A phenylalanine on a helix of dihydroneopterin aldolase, here from a marine metagenome, lies at the heart of the site this nanobody covers. Two lysines follow it along the helix, and a strand rich in aromatic residues runs alongside. Every structure and binding effect described here is computed rather than measured.

The target sequence: MGKIYLNRAHFYAYHGCMEEEGVVGGGYVVDVVVEFDLSAVEKSHNLKDTVNYIKVFNCVKKEMKKPARLLETLLERTVSSLKKIHPSITSVEVKIEKTNPPIGGDVGSVAISKKV

The starting nanobody: EVQLQASGGGLVQAGGSLRLSCAASGRTPSILTMAWFRQAPGKEREFVTAISVIDGSTSYTDSVKGRFTISRDNAKNTVYLEMNSLKPEDTAVYYCATAFFYVSDLAEFAELMDYWGQGTQVTVSS

Computed backbone of the complex, before any changes:
Amino acid sequence: MGKIYLNRAHFYAYHGCMEEEGVVGGGYVVDVVVEFDLSAVEKSHNLKDTVNYIKVFNCVKKEMKKPARLLETLLERTVSSLKKIHPSITSVEVKIEKTNPPIGGDVGSVAISKKV
Amino acid sequence: EVQLQASGGGLVQAGGSLRLSCAASGRTPSILTMAWFRQAPGKEREFVTAISVIDGSTSYTDSVKGRFTISRDNAKNTVYLEMNSLKPEDTAVYYCATAFFYVSDLAEFAELMDYWGQGTQVTVSS
Repeated sequence: MGKIYLNRAHFYAYHGCMEEEGVVGGGYVVDVVVEFDLSAVEKSHNLKDTVNYIKVFNCVKKEMKKPARLLETLLERTVSSLKKIHPSITSVEVKIEKTNPPIGGDVGSVAISKKV
Repeated sequence: EVQLQASGGGLVQAGGSLRLSCAASGRTPSILTMAWFRQAPGKEREFVTAISVIDGSTSYTDSVKGRFTISRDNAKNTVYLEMNSLKPEDTAVYYCATAFFYVSDLAEFAELMDYWGQGTQVTVSS
């Protein structure tokens, strides 16, 4: 079994239910772990058809470009999209962190995660 | 949404120096990575250097380490490339690029950049 890690991928994006968030945007950090079957990759004999961290990154970037009103929606969408990159994928875990969230107090970030 | 204006190119003798600048306008808060690429005649565009808006970390292709320095002026949304000890092999069109992401080790991939400036020609004579 192989694993691909995308660690602390920073994005500027326009998610959130507040009007200002859709106009001004904000900072996000995404962490991903993709687990995949190495034997299935070897049998394909096509290196372009394998899972790699560029394909993982491009998948995440695509989802981050689509504004979502809720972090939960973004999370579910991102997990689903990653699971579909290649049939060799056996597990996907995603954490999405929103920095400087528009909540009261001195909170550096909030985050949610999901593994499938 | 982001516009980039590169300048500072020119003709210089080997061993000389040049300073390139790239000014960003538009949706500049979205910029998390600023980078320089170059393309010599008949060659693929190649990575030169990048700087992170997140933590100021820098990376350089091996052929320019110790000779080139990237820096950023946050107040002006401008990135600079100081080029010293120039060689004829550095002759190329230099492009600045930006991205709305930052990930360690991914800034070197031209296909991941979101916005590109027009190039500025650097010519190093022997």

Residues are numbered sequentially along each chain, not by an antibody scheme. The binder's CDR3 loop lies against target Phe57, that central phenylalanine, and forms backbone hydrogen bonds with His10 and Tyr12 of the strand, which CDR1 and CDR2 also touch. Each candidate is made from the running best, initially the starting nanobody.

The first candidate changes binder Leu32 to Ile in CDR1, where the leucine rests against target His10, Phe11 and Tyr12. Against the running best, predicted binding is much weaker. Isoleucine keeps only Tyr12, and new CDR3 contacts with target Leu6 and Lys61 do not compensate. The two side chains are equal in size, so branching nearer the backbone probably spoils the fit. Leu32 stays.

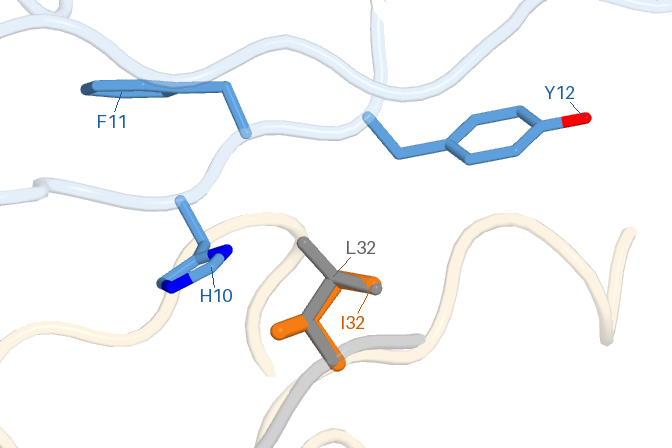
Binder Leu32 to Ile beside target His10, Phe11 and Tyr12, with the old side chain gray, the new one orange and target residues blue. The close-ups each come from a single predicted structure, whose polar contacts are dashed; only those that persist from model to model count as bonds in the text.

Next comes binder Phe100 to Glu in CDR3. The phenylalanine touches target Phe11, Lys61 and Lys65, while its backbone hydrogen-bonds to that of Tyr12. Edited this way, the binder is predicted to bind more strongly. Glutamate gives up the packing, keeps the backbone bond and forms a salt bridge with Lys65. A negative charge plausibly suits this lysine-bearing edge better than a ring does. This candidate becomes the running best.

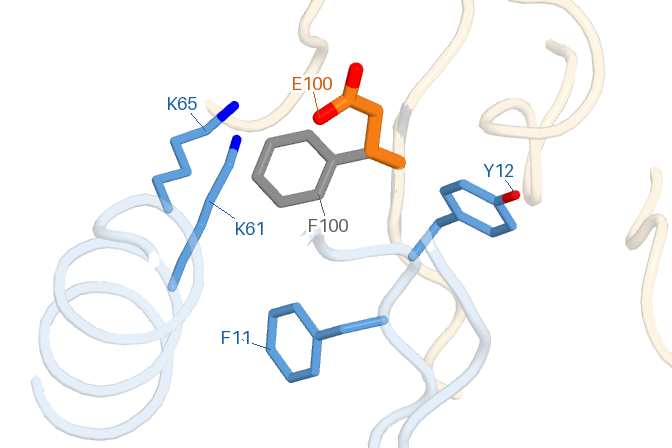
Binder Phe100 to Glu, with target Phe11, Tyr12, Lys61 and Lys65.

In the running best, binder Pro29 of CDR1 leans on target Tyr12. Edit Pro29 to Ser, and the modelled binding ends up about the same. Serine only grazes target Tyr12 and Val24, which suggests that the proline's contact contributes little. The edit is not carried forward.

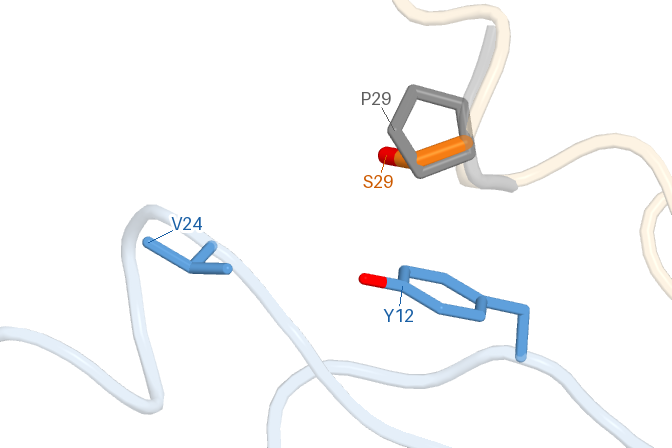
Binder Pro29 to Ser, near target Tyr12 and Val24.

The next candidate combines binder Ile54 to Ser in CDR2 with Leu106 to Val in CDR3. The isoleucine contacts target His10, and the leucine lies against target Tyr53 and Phe57. The predicted direction for binding is sharply downward. Serine has no lasting contact, while valine still reaches both rings. Both edits remove nonpolar surface, a likely cost, but their effects cannot be separated. Neither is kept.

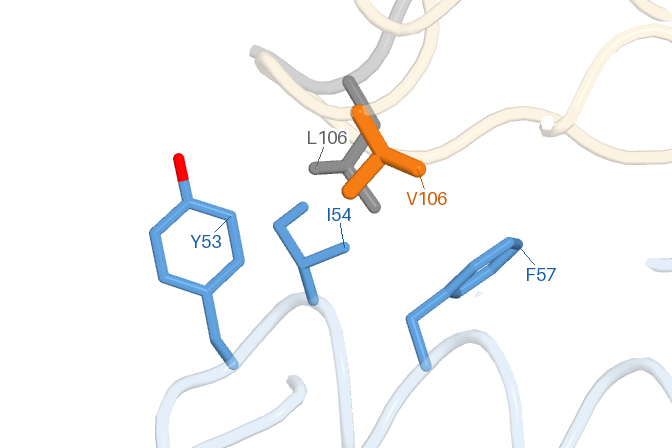
Binder Leu106 to Val, with target Tyr53, Ile54 and Phe57.

Binder Ser30 to Thr and Ile54 to Arg come together, replacing residues that touch target Tyr12 and His10, respectively. There is reason to expect much weaker binding. Arginine stays against His10 and adds a hydrogen bond to it, and binder Leu112 gains contact with target Ile54. However, threonine only brushes target Tyr12 and Tyr14, and binder Glu100 loses its backbone bond to Tyr12. Disturbed pairing with the strand may outweigh the gains, and both edits are dropped.

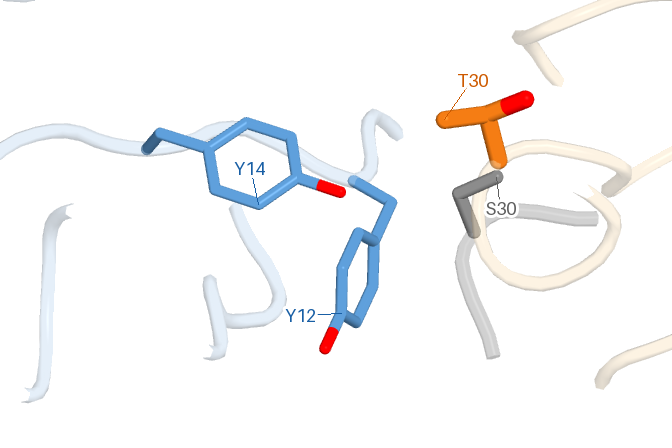
Binder Ser30 to Thr, beside target Tyr12 and Tyr14.

Binder Leu112 in CDR3 presses on target Phe57 and hydrogen-bonds through its backbone to target Lys61. Following the edit of Leu112 to Val, the complex is predicted to be less stable. Valine retains both interactions, so the contacts alone do not explain the loss, although a shorter side chain may cover the ring less well. Leu112 remains.

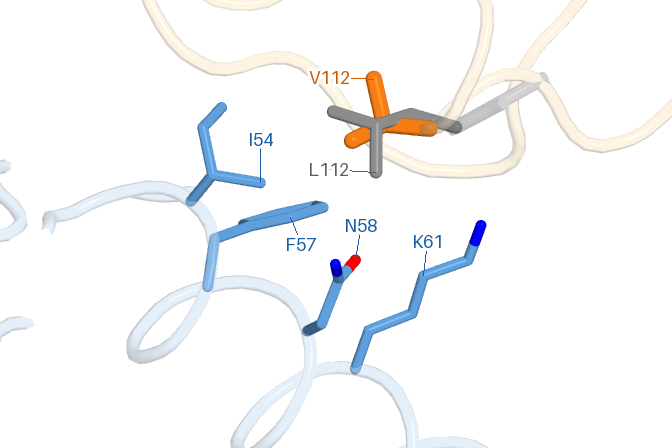
Binder Leu112 to Val, among target Ile54, Phe57, Asn58 and Lys61.

Another candidate changes binder Ser30 to Phe, where the serine sits against target Tyr12. Compared with the running best, computed binding is weaker. The new ring reaches target Tyr12 and Tyr14, but binder Arg27 loses Tyr14, binder Leu32 loses Tyr12, and the backbone bond from binder Glu100 to Tyr12 disappears. Extra bulk here seems to displace neighboring contacts, and the serine is retained.

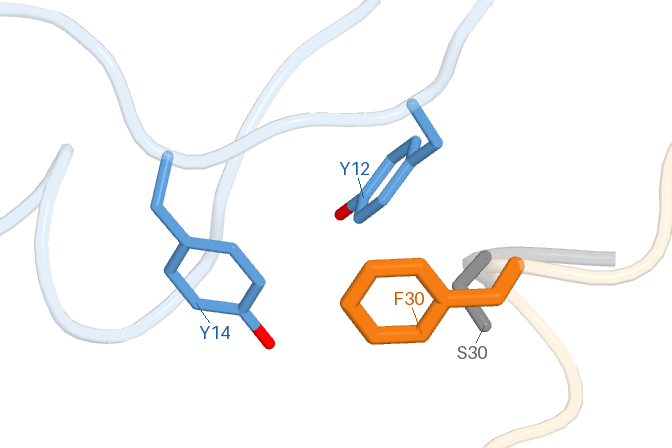
Binder Ser30 to Phe, with target Tyr12 and Tyr14.

Binder Leu112 to Thr revisits the leucine that meets target Phe57 and bonds through its backbone to Lys61. With this edit, the binder is expected to bind far less strongly. Both interactions again persist. Threonine resembles valine in shape but carries a hydroxyl, so the larger loss may reflect the cost of placing a polar group against a nonpolar ring. The running best is unchanged.

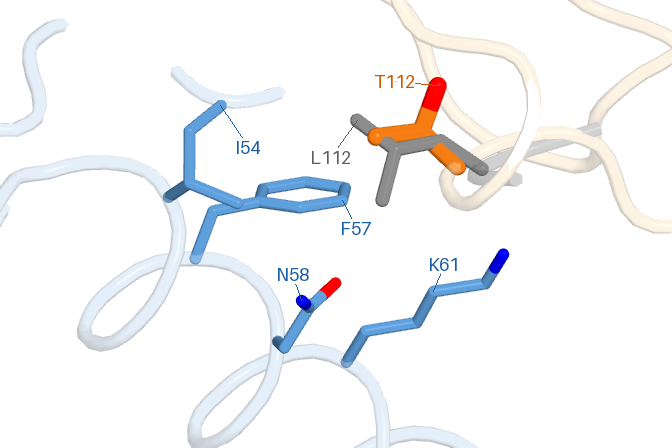
Binder Leu112 to Thr, among target Ile54, Phe57, Asn58 and Lys61.

The next pair is binder Ser30 to Ile and Phe101 to Pro. The serine touches target Tyr12, and the CDR3 phenylalanine nestles against target Phe11 and Phe57. Swap in both, and the prediction is a much weaker binder. It cannot be placed reliably on the target, so there are no new contacts to read. Proline removes an aromatic ring and restricts the backbone, while isoleucine may crowd CDR1. Either could be responsible, and neither is kept.

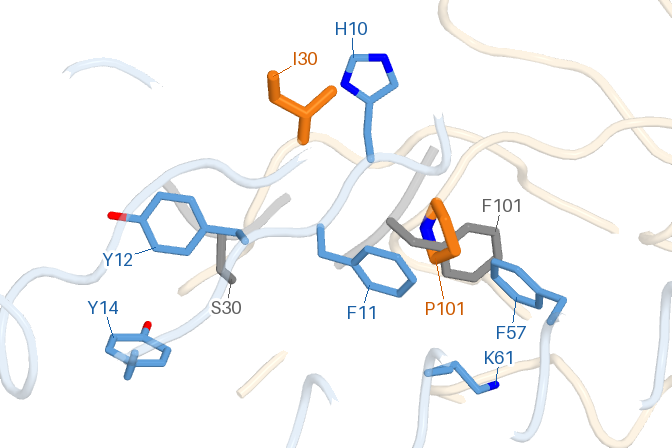
Binder Phe101 to Pro and Ser30 to Ile, with target His10, Phe11, Tyr12, Tyr14, Phe57 and Lys61.

Binder Phe101 to Ile, made alone, replaces the same ring beside target Phe11 and Phe57. Predicted binding moves steeply downward. Again no dependable arrangement of the complex emerges. Being hydrophobic is apparently not enough here, and spanning the target's strand and helix probably takes a broad, flat side chain. The edit is set aside.

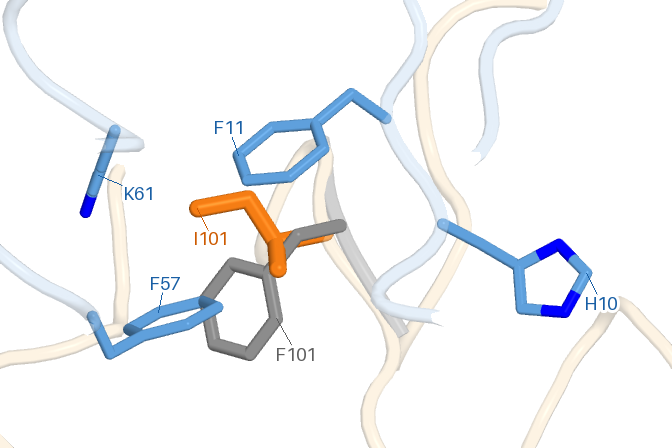
Binder Phe101 to Ile, with target His10, Phe11, Phe57 and Lys61.

Binder Arg27 to Glu in CDR1 is now paired with Phe101 to Trp. The arginine lies against Tyr14 in a target loop, and the phenylalanine against target Phe11 and Phe57. The computation gives reason to expect stronger binding. Glutamate hydrogen-bonds to Tyr14, and tryptophan keeps both aromatic partners while reaching target Lys61, though binder Pro29 slips away from Tyr12. The larger ring and the new bond may each help, but this candidate cannot divide the credit. Both edits join Glu100 in the running best.

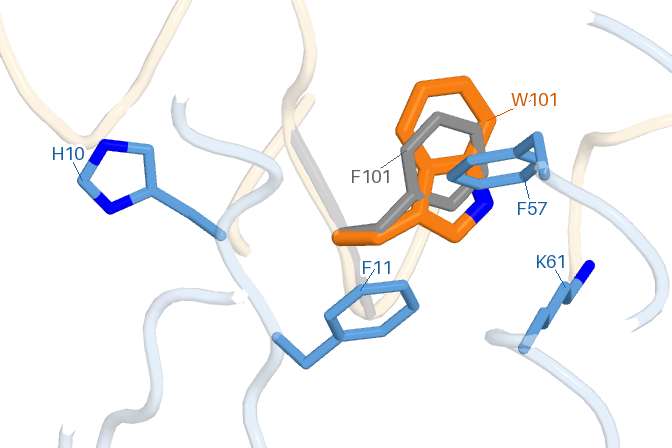
Binder Phe101 to Trp, with target His10, Phe11, Phe57 and Lys61.

The following candidate makes binder Ile54 to Met and Phe109 to Tyr. The binder's isoleucine touches target His10, while the CDR3 phenylalanine rests on the target's own Ile54. After these edits, the modelled complex is less stable. Each new residue keeps its predecessor's partner, leaving the cause unclear. Methionine's flexibility and tyrosine's added hydroxyl are both possible costs. Neither edit goes forward.

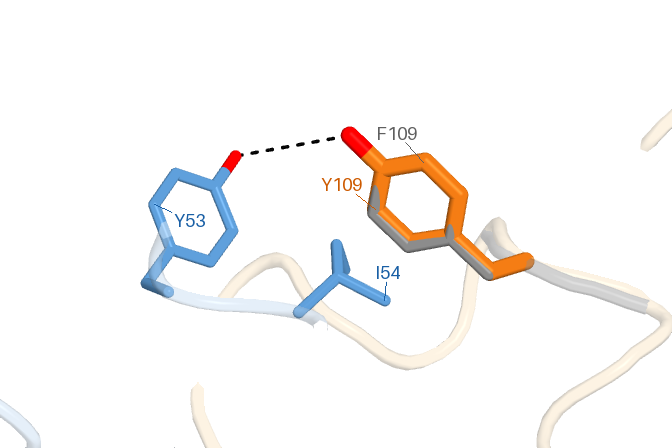
Binder Phe109 to Tyr, beside target Tyr53 and Ile54.

Binder Leu106 to Thr alters the leucine that covers target Tyr53 and Phe57. Relative to the running best, predicted binding is weaker. Threonine loses Phe57 and only skims Tyr53, so it is probably too short and too polar for this aromatic face of the helix. Leu106 stays.

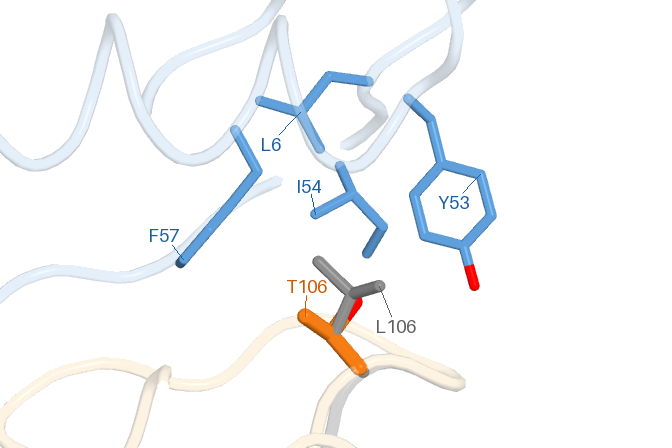
Binder Leu106 to Thr, with target Leu6, Tyr53, Ile54 and Phe57.

Next, binder Pro29 to Ser accompanies Trp101 to Phe. The proline now only grazes target Tyr12, whereas the tryptophan contacts target Phe11, Phe57 and Lys61. So edited, the binder is predicted to bind less strongly. Serine grazes Tyr12 just as proline does, and phenylalanine keeps the two rings but loses Lys61. Because Pro29 to Ser alone makes little difference in an earlier background, losing tryptophan is the likelier cause. The running best stands.

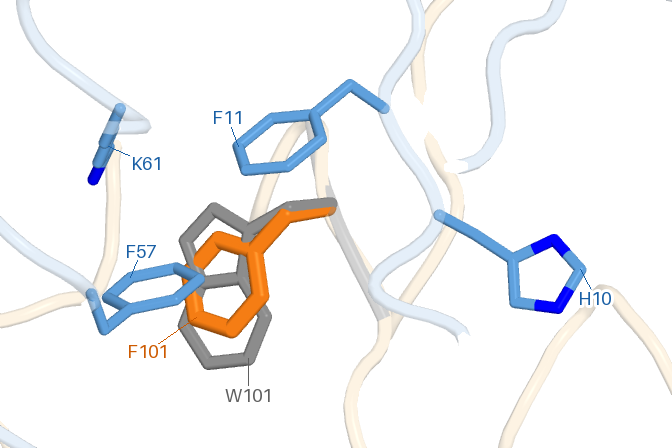
Binder Trp101 to Phe, with target His10, Phe11, Phe57 and Lys61.

Binder Leu112 to Met again replaces the leucine on target Phe57, with its backbone bond to Lys61. Swap in methionine, and the design ends up a weaker binder in the prediction. The same contacts survive and offer no explanation. Since valine, threonine and methionine all fall short, the position seems to favor leucine's particular shape as well as its nonpolar character. The leucine is kept.

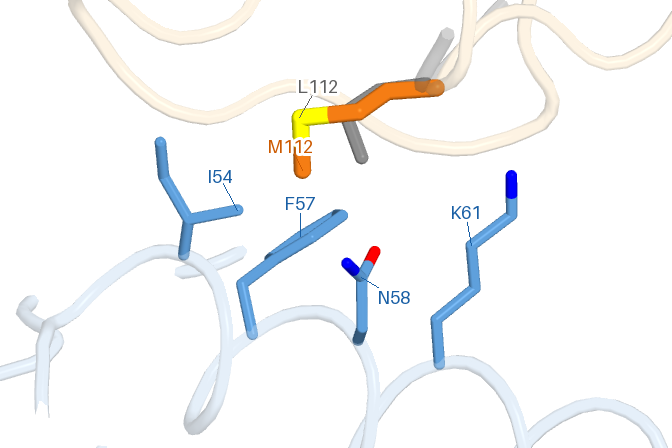
Binder Leu112 to Met, among target Ile54, Phe57, Asn58 and Lys61.

Binder Glu27 to Arg comes with Tyr102 to Ile. The glutamate hydrogen-bonds to target Tyr14, and the CDR3 tyrosine both lies against target His10 and pairs with its backbone. The direction of computed binding is strongly downward. Arginine rests on Tyr14 without the hydrogen bond, and isoleucine keeps the backbone pairing but loses the packing against His10. Either loss may matter, and both edits are discarded.

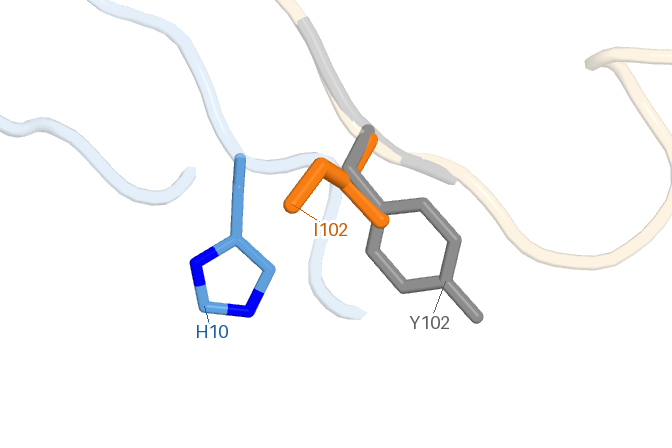
Binder Tyr102 to Ile, beside target His10.

The best design overall carries Arg27 to Glu, Phe100 to Glu and Phe101 to Trp, and is predicted to bind more strongly than the start. Its sequence is: EVQLQASGGGLVQAGGSLRLSCAASGETPSILTMAWFRQAPGKEREFVTAISVIDGSTSYTDSVKGRFTISRDNAKNTVYLEMNSLKPEDTAVYYCATAEWYVSDLAEFAELMDYWGQGTQVTVSS

Its interface is modelled with confidence. In this structure, binder Glu100 keeps its backbone bond to target Tyr12 but no longer shows its salt bridge, while binder Asp114 pairs with both target Lys61 and Lys65. The benefit of Glu100 may therefore come from general charge complementarity more than from one fixed pairing.

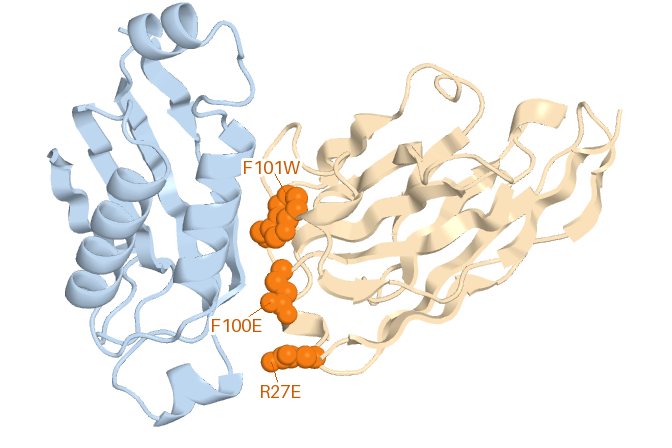
The whole final complex, with the target pale blue, the binder pale orange and the side chains that differ from the start as orange spheres.

For this target, the predictions favor a CDR3 that pairs with the strand through the backbone at binder positions 100 and 102, with a large aromatic residue between them, preferably Trp101, against target Phe11 and Phe57. They favor nonpolar cover for the helix, supplied by binder Val103, Leu106, Phe109 and Leu112, and acidic residues near its lysines, supplied by Glu100 and Asp114, although Val103 and Asp114 are never varied. Along the strand and the loop beyond it, the favored binder has Leu32 and a small Ser30, together with Glu27, Ile54 and Tyr102, whose support comes only from paired edits.

The predictions disfavor added bulk at binder position 30, isoleucine at 32, loss of the aromatic ring at 101, and shorter or polar replacements for the leucines at 106 and 112. They also disfavor new side-chain contacts that come at the expense of the backbone bond to target Tyr12.